Target, the IrrE N-terminal-like domain-containing protein from Turneriella parva: MAGGLAAECEKLERSPESRRIWSEFAARYAPTVYPAEVRLCIGKKYFYEVKGGARMASVLDRQRARILLRQRNASQLRHELAHLYLDLAWRVLPYTISEPLANVMQAPPKCNTVLSKKPAASIPERWQARGGASACEIESLVSDLLKAPKEMRDSLPLN

Starting design, a 64-residue minibinder: MRRTAREVAEDYVREQGYSRDRLHKTRINIDGEKHPAYAIKTDDDTYAVIFMIDGELNYGRAER

Backbone model:
């Protein structure tokens, strides 16, 4: 009797690690509904070796509402949850935008509080200039734009 | 309007300032099915992986 792929997946509702990570995102950026029904599937059987000696480690499978991990790994889980968080707190973003943001959210920097004190350029100006921004500036920008009115976020260019 | 996995991967390489030699065409297996994919070396041990499943773009990460 095979336990099957479904038997090895659990809803995020039952994942204390995922709830902890999500709570950290909510505290750092903005409150957002927890995706309790998304499934976390962990196991080598979901993945096979990628050429070049690398192995697939994690996937956010939006079509089937699941996060796949080759093995339990808090950092990789945090990365995929960052994508899902952005999906829900903002929107499904183009990969060229969401991946750099998720990389910062996966490994949030320790930031100097002096930067958060000074008035910065407007959110649209900071967004335009994000390619040259530090990880701390990106975190601050994400926090500010997710707390701003939806109309502000919706007006930002995504190309 | 729809971007291919290759186009997304090439855009990502360009936007990050990576050399083109970080981009590799490859295959991945998910749920026992092979899918064409593009892997971009982002660090000594990590890759961003962009692939198609049933004509839809999907993304993942790989590590050595």
């Amino acid at each position: 009797m095979a336990g099957g792929l479904a038997a090895e997946c659990e809803k995020l509702e039952r994942s204390p690690e995922s709830r902890r990570i999500w709570s950290e995102f909510a505290a750092r950026y903005a409150p957002t509904v927890y995706p309790a029904e998304v499934r976390l599937c962990i196991g080598k059987k979901y993945f096979y070796e990628v050429k070049g000696g690398a192995r697939m480690a994690s996937v956010l499978d939006r079509q089937r509402a699941r996060i796949l991990l080759r093995q339990r790994n808090a950092s990789q889980l945090r990365h995929e949850l960052a994508h899902l968080y952005l999906d829900l707190a903002w929107r499904v973003l183009p990969y060229t935008i969401s991946e750099p943001l998720a990389n910062v959210m996966q490994a949030p920097p320790k930031c100097n509080t002096v930067l958060s004190k000074k008035p910065a350029a407007s959110i649209p100006e900071r967004w335009q200039a994000r390619g040259g921004a530090s990880a701390c500036e990106i975190e601050s920008l994400v926090s500010d734009l997710l707390k701003a009115p939806k109309e502000m976020r919706d007006s930002l260019p995504l190309n | 309007m729809r971007r291919t996995a290759r186009e997304v991967a090439e855009d990502y390489v360009r936007e990050q300032g990576y050399s083109r030699d970080r981009l590799h065409k490859t295959r991945i297996n998910i749920d026992g099915e092979k899918h064409p994919a593009y892997a971009i070396k982002t660090d000594d041990d990590t890759y961003a992986v962009i692939f198609m499943i049933d004509g839809e773009l999907n993304y993942g990460r790989a590590e050595r």

The site on the target includes an exposed strand from Arg55 to Asp61, the loops flanking it, and helices carrying His79, Tyr95 and Glu99. Every structure and binding outcome here comes from computation, and nothing has been measured. Each candidate makes substitutions in the reference, the best binder so far, which at first is the starting design.

## Candidate 1

Helix residue Glu15 grazes the target's Thr96, and Ala62, on strand 4, rests on the target's Met56. Should I expect tyrosine in place of Glu15 and leucine in place of Ala62 to change binding?

Prediction: Yes, for the worse. No reliable binding pose emerges. Both side chains grow, so crowding is plausible, but neither can be singled out.

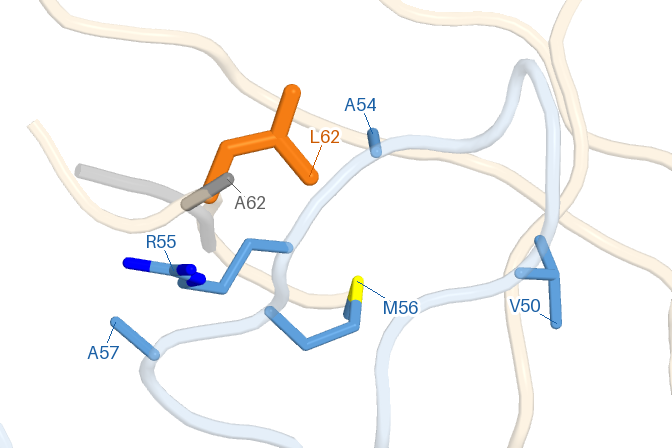
Leucine in place of Ala62 near the target's Met56, with the old side chain gray, the new one orange and target residues blue. These views use one predicted model apiece and draw its polar contacts as dashes; the description keeps to bonds found in a majority of the models.

## Candidate 2

Ile50 and Tyr59, on strands 3 and 4, both contact the target's Tyr95. Can I put tyrosine in place of Ile50 and glutamine in place of Tyr59 without losing binding?

Prediction: No, binding likely drops. The complex cannot be modelled confidently. Either substitution could disturb the hydrophobic packing around that target ring.

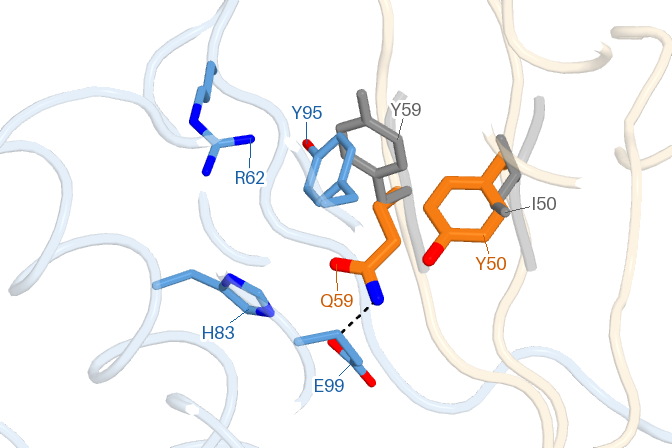
Tyrosine in place of Ile50 and glutamine in place of Tyr59, near the target's Tyr95.

## Candidate 3

Gly60, on strand 4, lightly brushes the target's Met56, Ser58 and Val59. Compared with the reference, does alanine in place of Gly60 improve binding?

Prediction: No, binding declines. The binder finds no dependable pose, which suggests that even a methyl group is too much where the two chains meet.

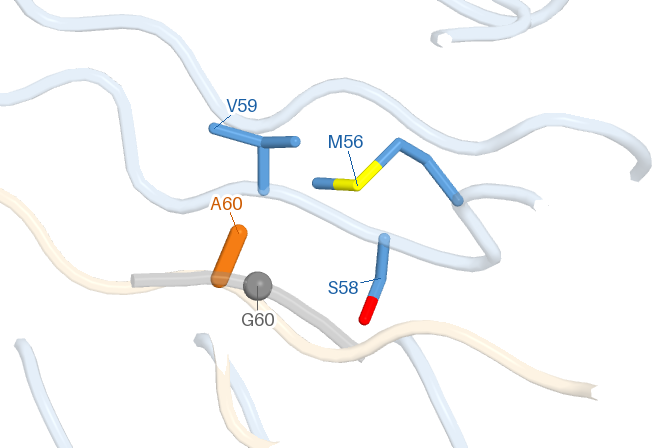
Alanine in place of Gly60, with the target's Met56, Ser58 and Val59.

## Candidate 4

Lys34, on strand 2, has no lasting contact with the target. Should I expect glutamate in place of Lys34 to leave binding intact, or change it?

Prediction: Change it, greatly for the better. Glu34 lies against the target's Val50, and binder residues 26, 27 and 29 gain hydrogen bonds to the target backbone at Ala54 and Tyr48. Strand 1 may be seating better, though Glu34's own contact hardly explains the gain. This becomes the reference.

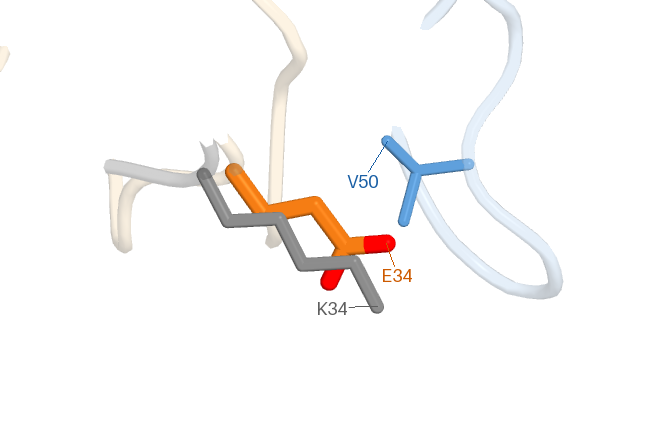
Glutamate in place of Lys34, beside the target's Val50.

## Candidate 5

Arg61, on strand 4, pairs with the target backbone at Ala57 and Ser58. Its side chain reaches the target's helices, packing on His79, hydrogen-bonding to His79 and Gln106, and forming a salt bridge with Glu99. Can I safely put threonine in place of Arg61?

Prediction: No, binding likely drops sharply. Thr61 keeps the backbone pairing but otherwise meets only the target's Gln76. It is probably too short to reach the target's His79.

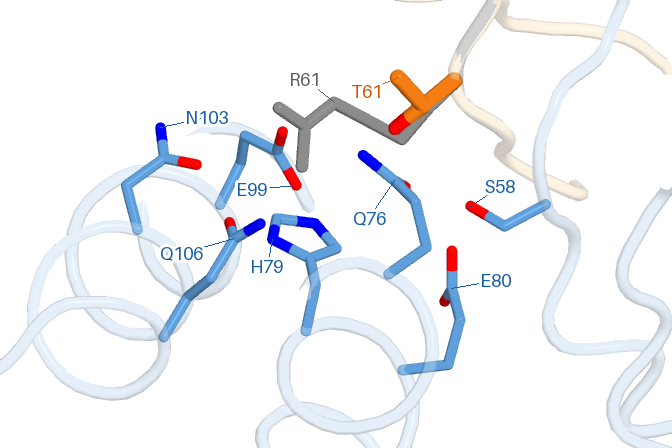
Threonine in place of Arg61, with the target's Gln76, His79 and Glu99.

## Candidate 6

Helix residue Val8 touches the target's Tyr95, while Arg27, on strand 1, pairs with the target backbone at Ala54. Do phenylalanine in place of Val8 and alanine in place of Arg27 improve on the reference?

Prediction: No, binding declines steeply. No trustworthy pose is found. Alanine can still make backbone bonds, so the bulky ring is a suspect, but the effects cannot be separated.

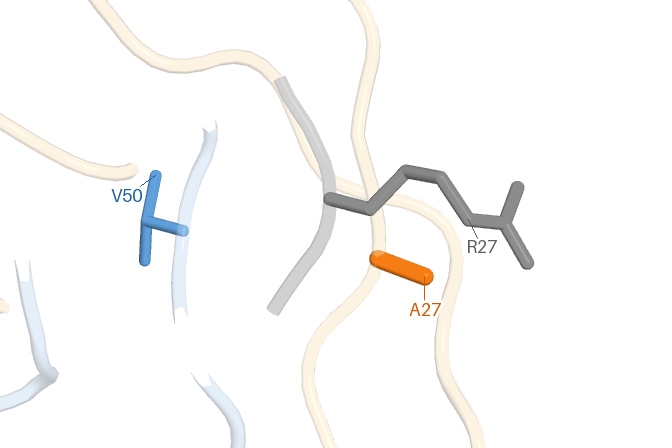
Alanine in place of Arg27, near the target's Val50.

## Candidate 7

Asn29, on strand 1, leans on the target's Tyr48 and hydrogen-bonds to its backbone; Ile53, on strand 3, makes no steady target contact. Should I expect alanine in place of Asn29 and arginine in place of Ile53 to change binding?

Prediction: Yes, for the better. Ala29 keeps the packing. Arg53 forms a salt bridge with the target's Asp61, despite lying near the target's Arg64 and Arg66, and binder Asp54 gains one with that Arg64. These charge pairs may help, though neither substitution is tested alone. Both carry forward in the new reference.

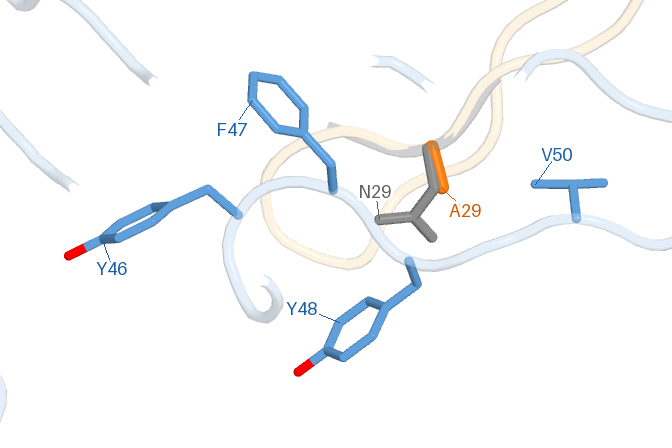
Alanine in place of Asn29, beside the target's Tyr48.

## Candidate 8

Helix residue Tyr12 covers the target's Tyr95, Thr96, Glu99 and Pro100. Can I put arginine in place of Tyr12 without worrying about binding?

Prediction: No, binding likely drops. Arg12 loses the target's Thr96 and forms no salt bridge with its Glu99. A flat ring probably covers this surface better than a flexible, charged chain.

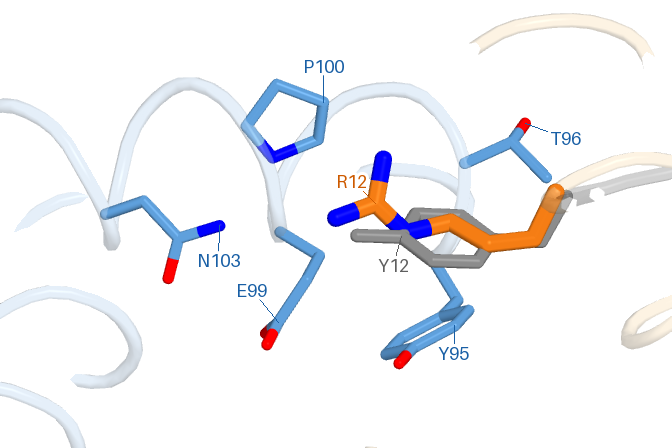
Arginine in place of Tyr12, with the target's Tyr95, Thr96, Glu99 and Pro100.

## Candidate 9

Loop residue Asp31 and strand 4's Glu63 form salt bridges with the target's Arg66 and Arg55, respectively. Do glutamine in place of Asp31 and tyrosine in place of Glu63 improve binding?

Prediction: No, binding declines greatly. Gln31 hydrogen-bonds to the target's Arg66, and Tyr63 reaches the target's Arg70 and Gln71, but both salt bridges vanish. This arginine-rich surface seems to prefer acidic partners, although each substitution's share is unknown.

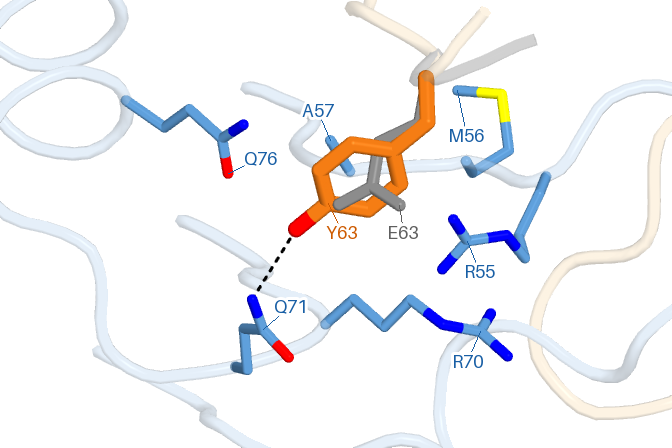
Tyrosine in place of Glu63, with the target's Arg55, Arg70 and Gln71.

## Candidate 10

Glu34 sits against the target's Val50. Should I expect lysine in place of Glu34, restoring the original residue, to change binding?

Prediction: No, it stays about the same. Lys34 only skims that valine, while binder Arg27 now packs against it and bonds to the target backbone at Lys51, perhaps compensating. The earlier gain therefore looks dependent on context. The reference keeps Glu34.

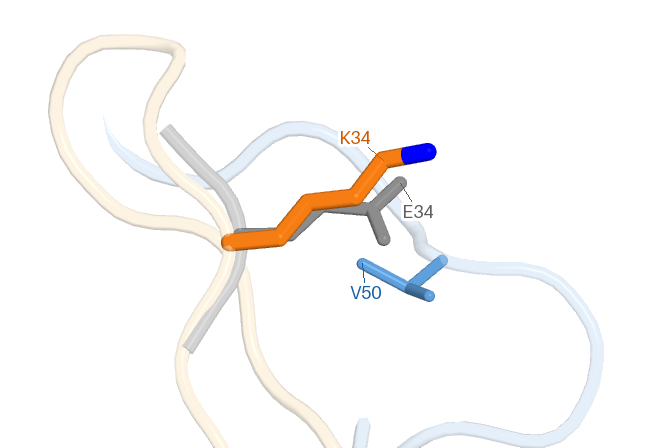
Lysine in place of Glu34, beside the target's Val50.

## Candidate 11

Glu15 now packs against the target's Thr96, and the binder's terminal Arg64 touches the target's Arg55 and pairs with its backbone. Can I put asparagine in place of Glu15 and tyrosine in place of Arg64 without losing binding?

Prediction: Yes, binding should hold steady. Asn15 adds a hydrogen bond to that threonine, and Tyr64 loses steady contact. The changes may offset each other, or both may matter little. The reference stands.

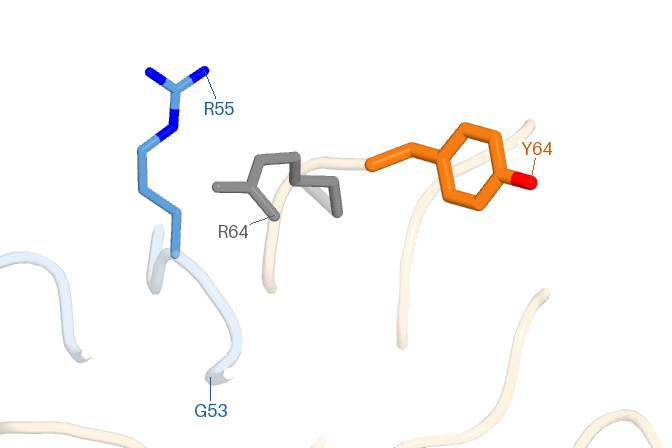
Tyrosine in place of Arg64, near the target's Gly53 and Arg55.

## Candidate 12

Ala29 rests on the target's Tyr48, and Arg61 contacts the target's His79 and Glu99. Do asparagine in place of Ala29 and glutamine in place of Arg61 improve on the reference?

Prediction: No, binding is on a par, and the reference stays. Asn29 regains its hydrogen bond. Gln61 loses the salt bridge but, unlike threonine, still packs on the target's His79. Reach may matter more than charge, unless Asn29 is masking a loss.

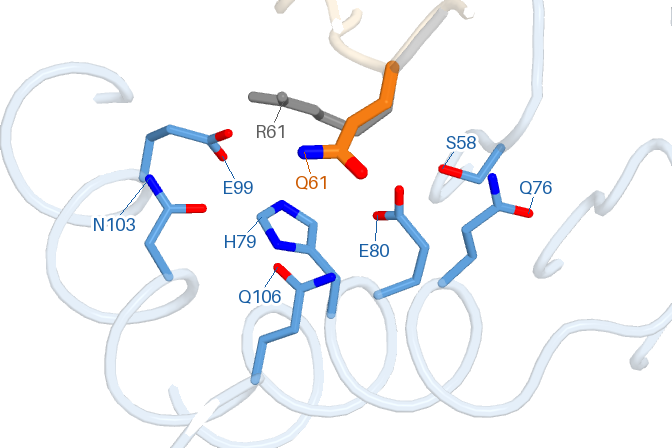
Glutamine in place of Arg61, with the target's His79 and Glu99.

## Candidate 13

Arg27 pairs with the target backbone at Ala54, and the binder's loop residue Asp54 forms a salt bridge with the target's Arg64. Should I expect glutamine in place of Arg27 and proline in place of Asp54 to change binding?

Prediction: Yes, much for the worse. Gln27 keeps its pairing and touches the target's Val50. Pro54 exchanges the salt bridge for a backbone hydrogen bond to the target's Gln63. Lost charge or a stiffened loop could be responsible, but Gln27 is not ruled out.

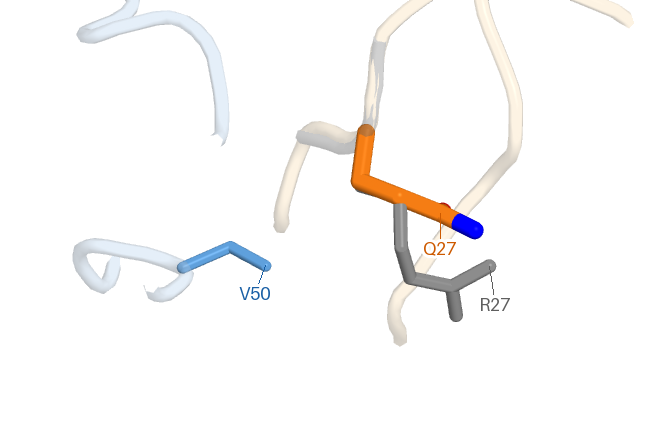
Glutamine in place of Arg27, near the target's Val50.

## Candidate 14

Tyr12 and Tyr59 both lie against the target's Tyr95. Can I safely put arginine in place of each?

Prediction: No, binding likely falls a long way. Arg59 contacts the target's His83 and Tyr95, but Arg12 loses steady contact, and binder Val8 and Glu15 also let go. The drop exceeds that with Arg12 alone, suggesting that the ring at 59 helps hold this patch together.

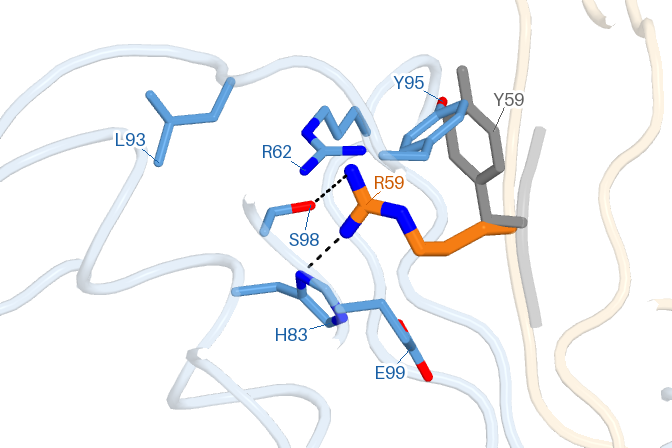
Arginine in place of Tyr59, with the target's His83 and Tyr95.

## Candidate 15

Helix residue Gln16 just reaches the target's Pro100, and Glu34 touches the target's Val50. Do histidine in place of Gln16 and glutamine in place of Glu34 improve binding?

Prediction: No, binding declines. Gln34 keeps its contact, while His16 packs on the proline and binder Tyr12 loses it. The two rings may compete, but the contacts do not settle the cause.

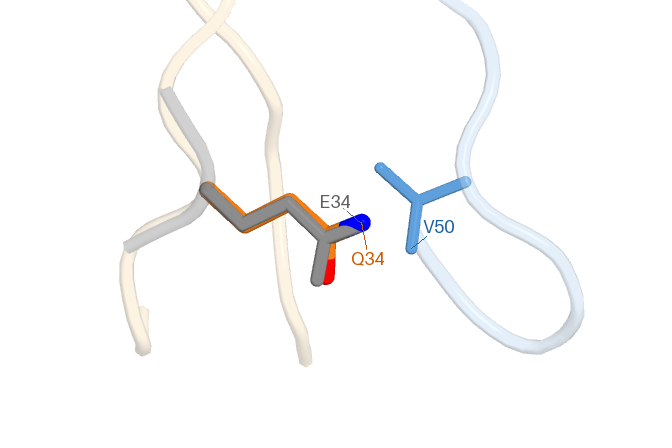
Glutamine in place of Glu34, beside the target's Val50.

## Candidate 16

Tyr12 spans the target's Tyr95, Thr96, Glu99 and Pro100. Should I expect phenylalanine in place of Tyr12 to leave binding intact, or change it?

Prediction: Leave it intact, so the reference remains. Phe12 keeps all those contacts except the proline. Together with the arginine result, this suggests that the ring matters and the hydroxyl is dispensable.

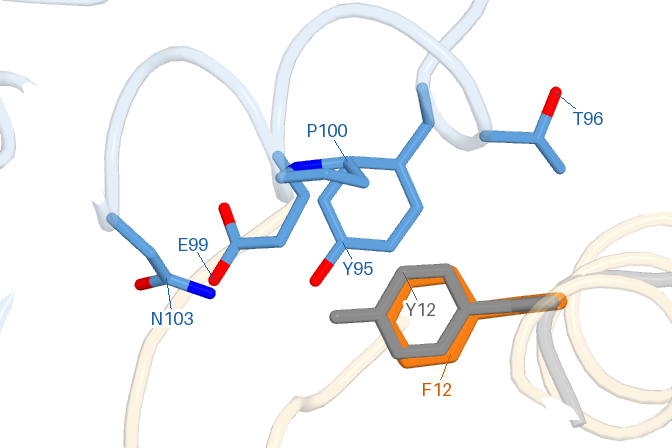
Phenylalanine in place of Tyr12, with the target's Tyr95, Thr96, Glu99 and Pro100.

## Candidate 17

Ile30, on strand 1, nestles among the target's Phe47, Val59 and Leu68. Can I put phenylalanine in place of Ile30 without losing binding?

Prediction: No, binding likely drops. Phe30 retains all three partners and also reaches the target's Asp61. The ring may be too large for this hydrophobic pocket.

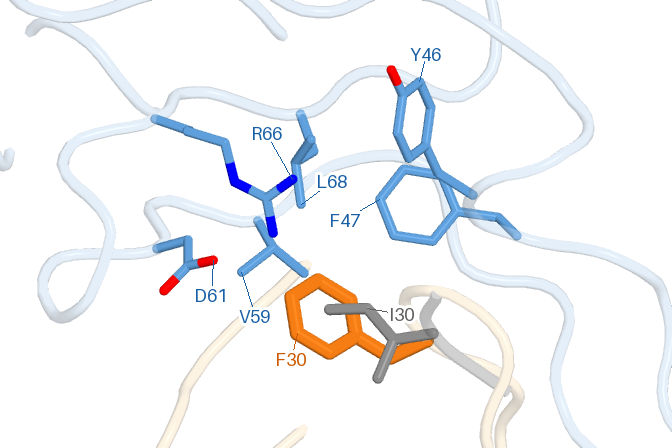
Phenylalanine in place of Ile30, with the target's Phe47, Val59, Asp61 and Leu68.

## Candidate 18

The reference still has Ile30 against the target's Phe47, Val59 and Leu68. Does asparagine in place of Ile30 improve binding?

Prediction: No, binding declines sharply. Asn30 leaves all three for the target's Tyr48, and binder Glu63 loses its salt bridge. A polar amide probably cannot replace the hydrophobic packing.

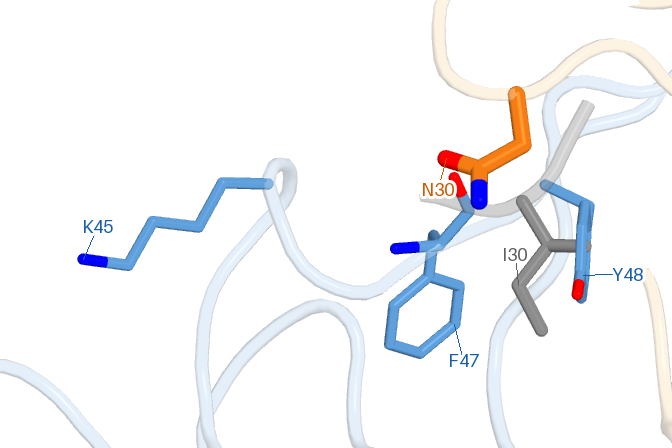
Asparagine in place of Ile30 near the target's Phe47 and Tyr48, with the old binder overlaid on the new pose.

## The final design

Candidate 7 is the best overall, carrying Ala29, Glu34 and Arg53. It is predicted to bind far better than the starting design, with a confidently modelled interface.

Final sequence: MRRTAREVAEDYVREQGYSRDRLHKTRIAIDGEEHPAYAIKTDDDTYAVIFMRDGELNYGRAER

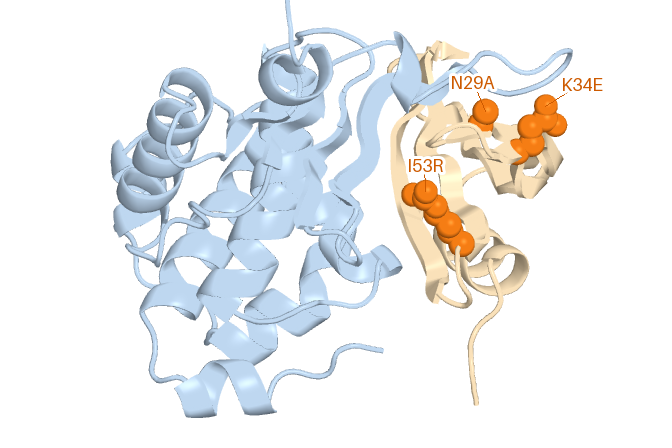
The whole final complex, with the target pale blue, the binder pale orange and side chains that differ from the start as orange spheres.

## What this target wants

The predictions favor backbone pairing from binder strands 1 and 4, with glycine at 60 and a side chain at 61 long enough to reach the target's His79. They favor isoleucine at 30 for the target's hydrophobic pocket, and an aromatic ring at 12 for the target's Tyr95. That tyrosine also meets binder Val8, Ile50 and Tyr59, which are tested only in paired substitutions.

With similar caution, they favor acids at binder positions 31, 54 and 63, facing target arginines, and arginine at 53, facing the target's Asp61. Glutamate at 34 helps in the starting design but later appears optional.

They count against alanine at 60, threonine at 61, arginine at 12, and bulky or polar replacements at 30.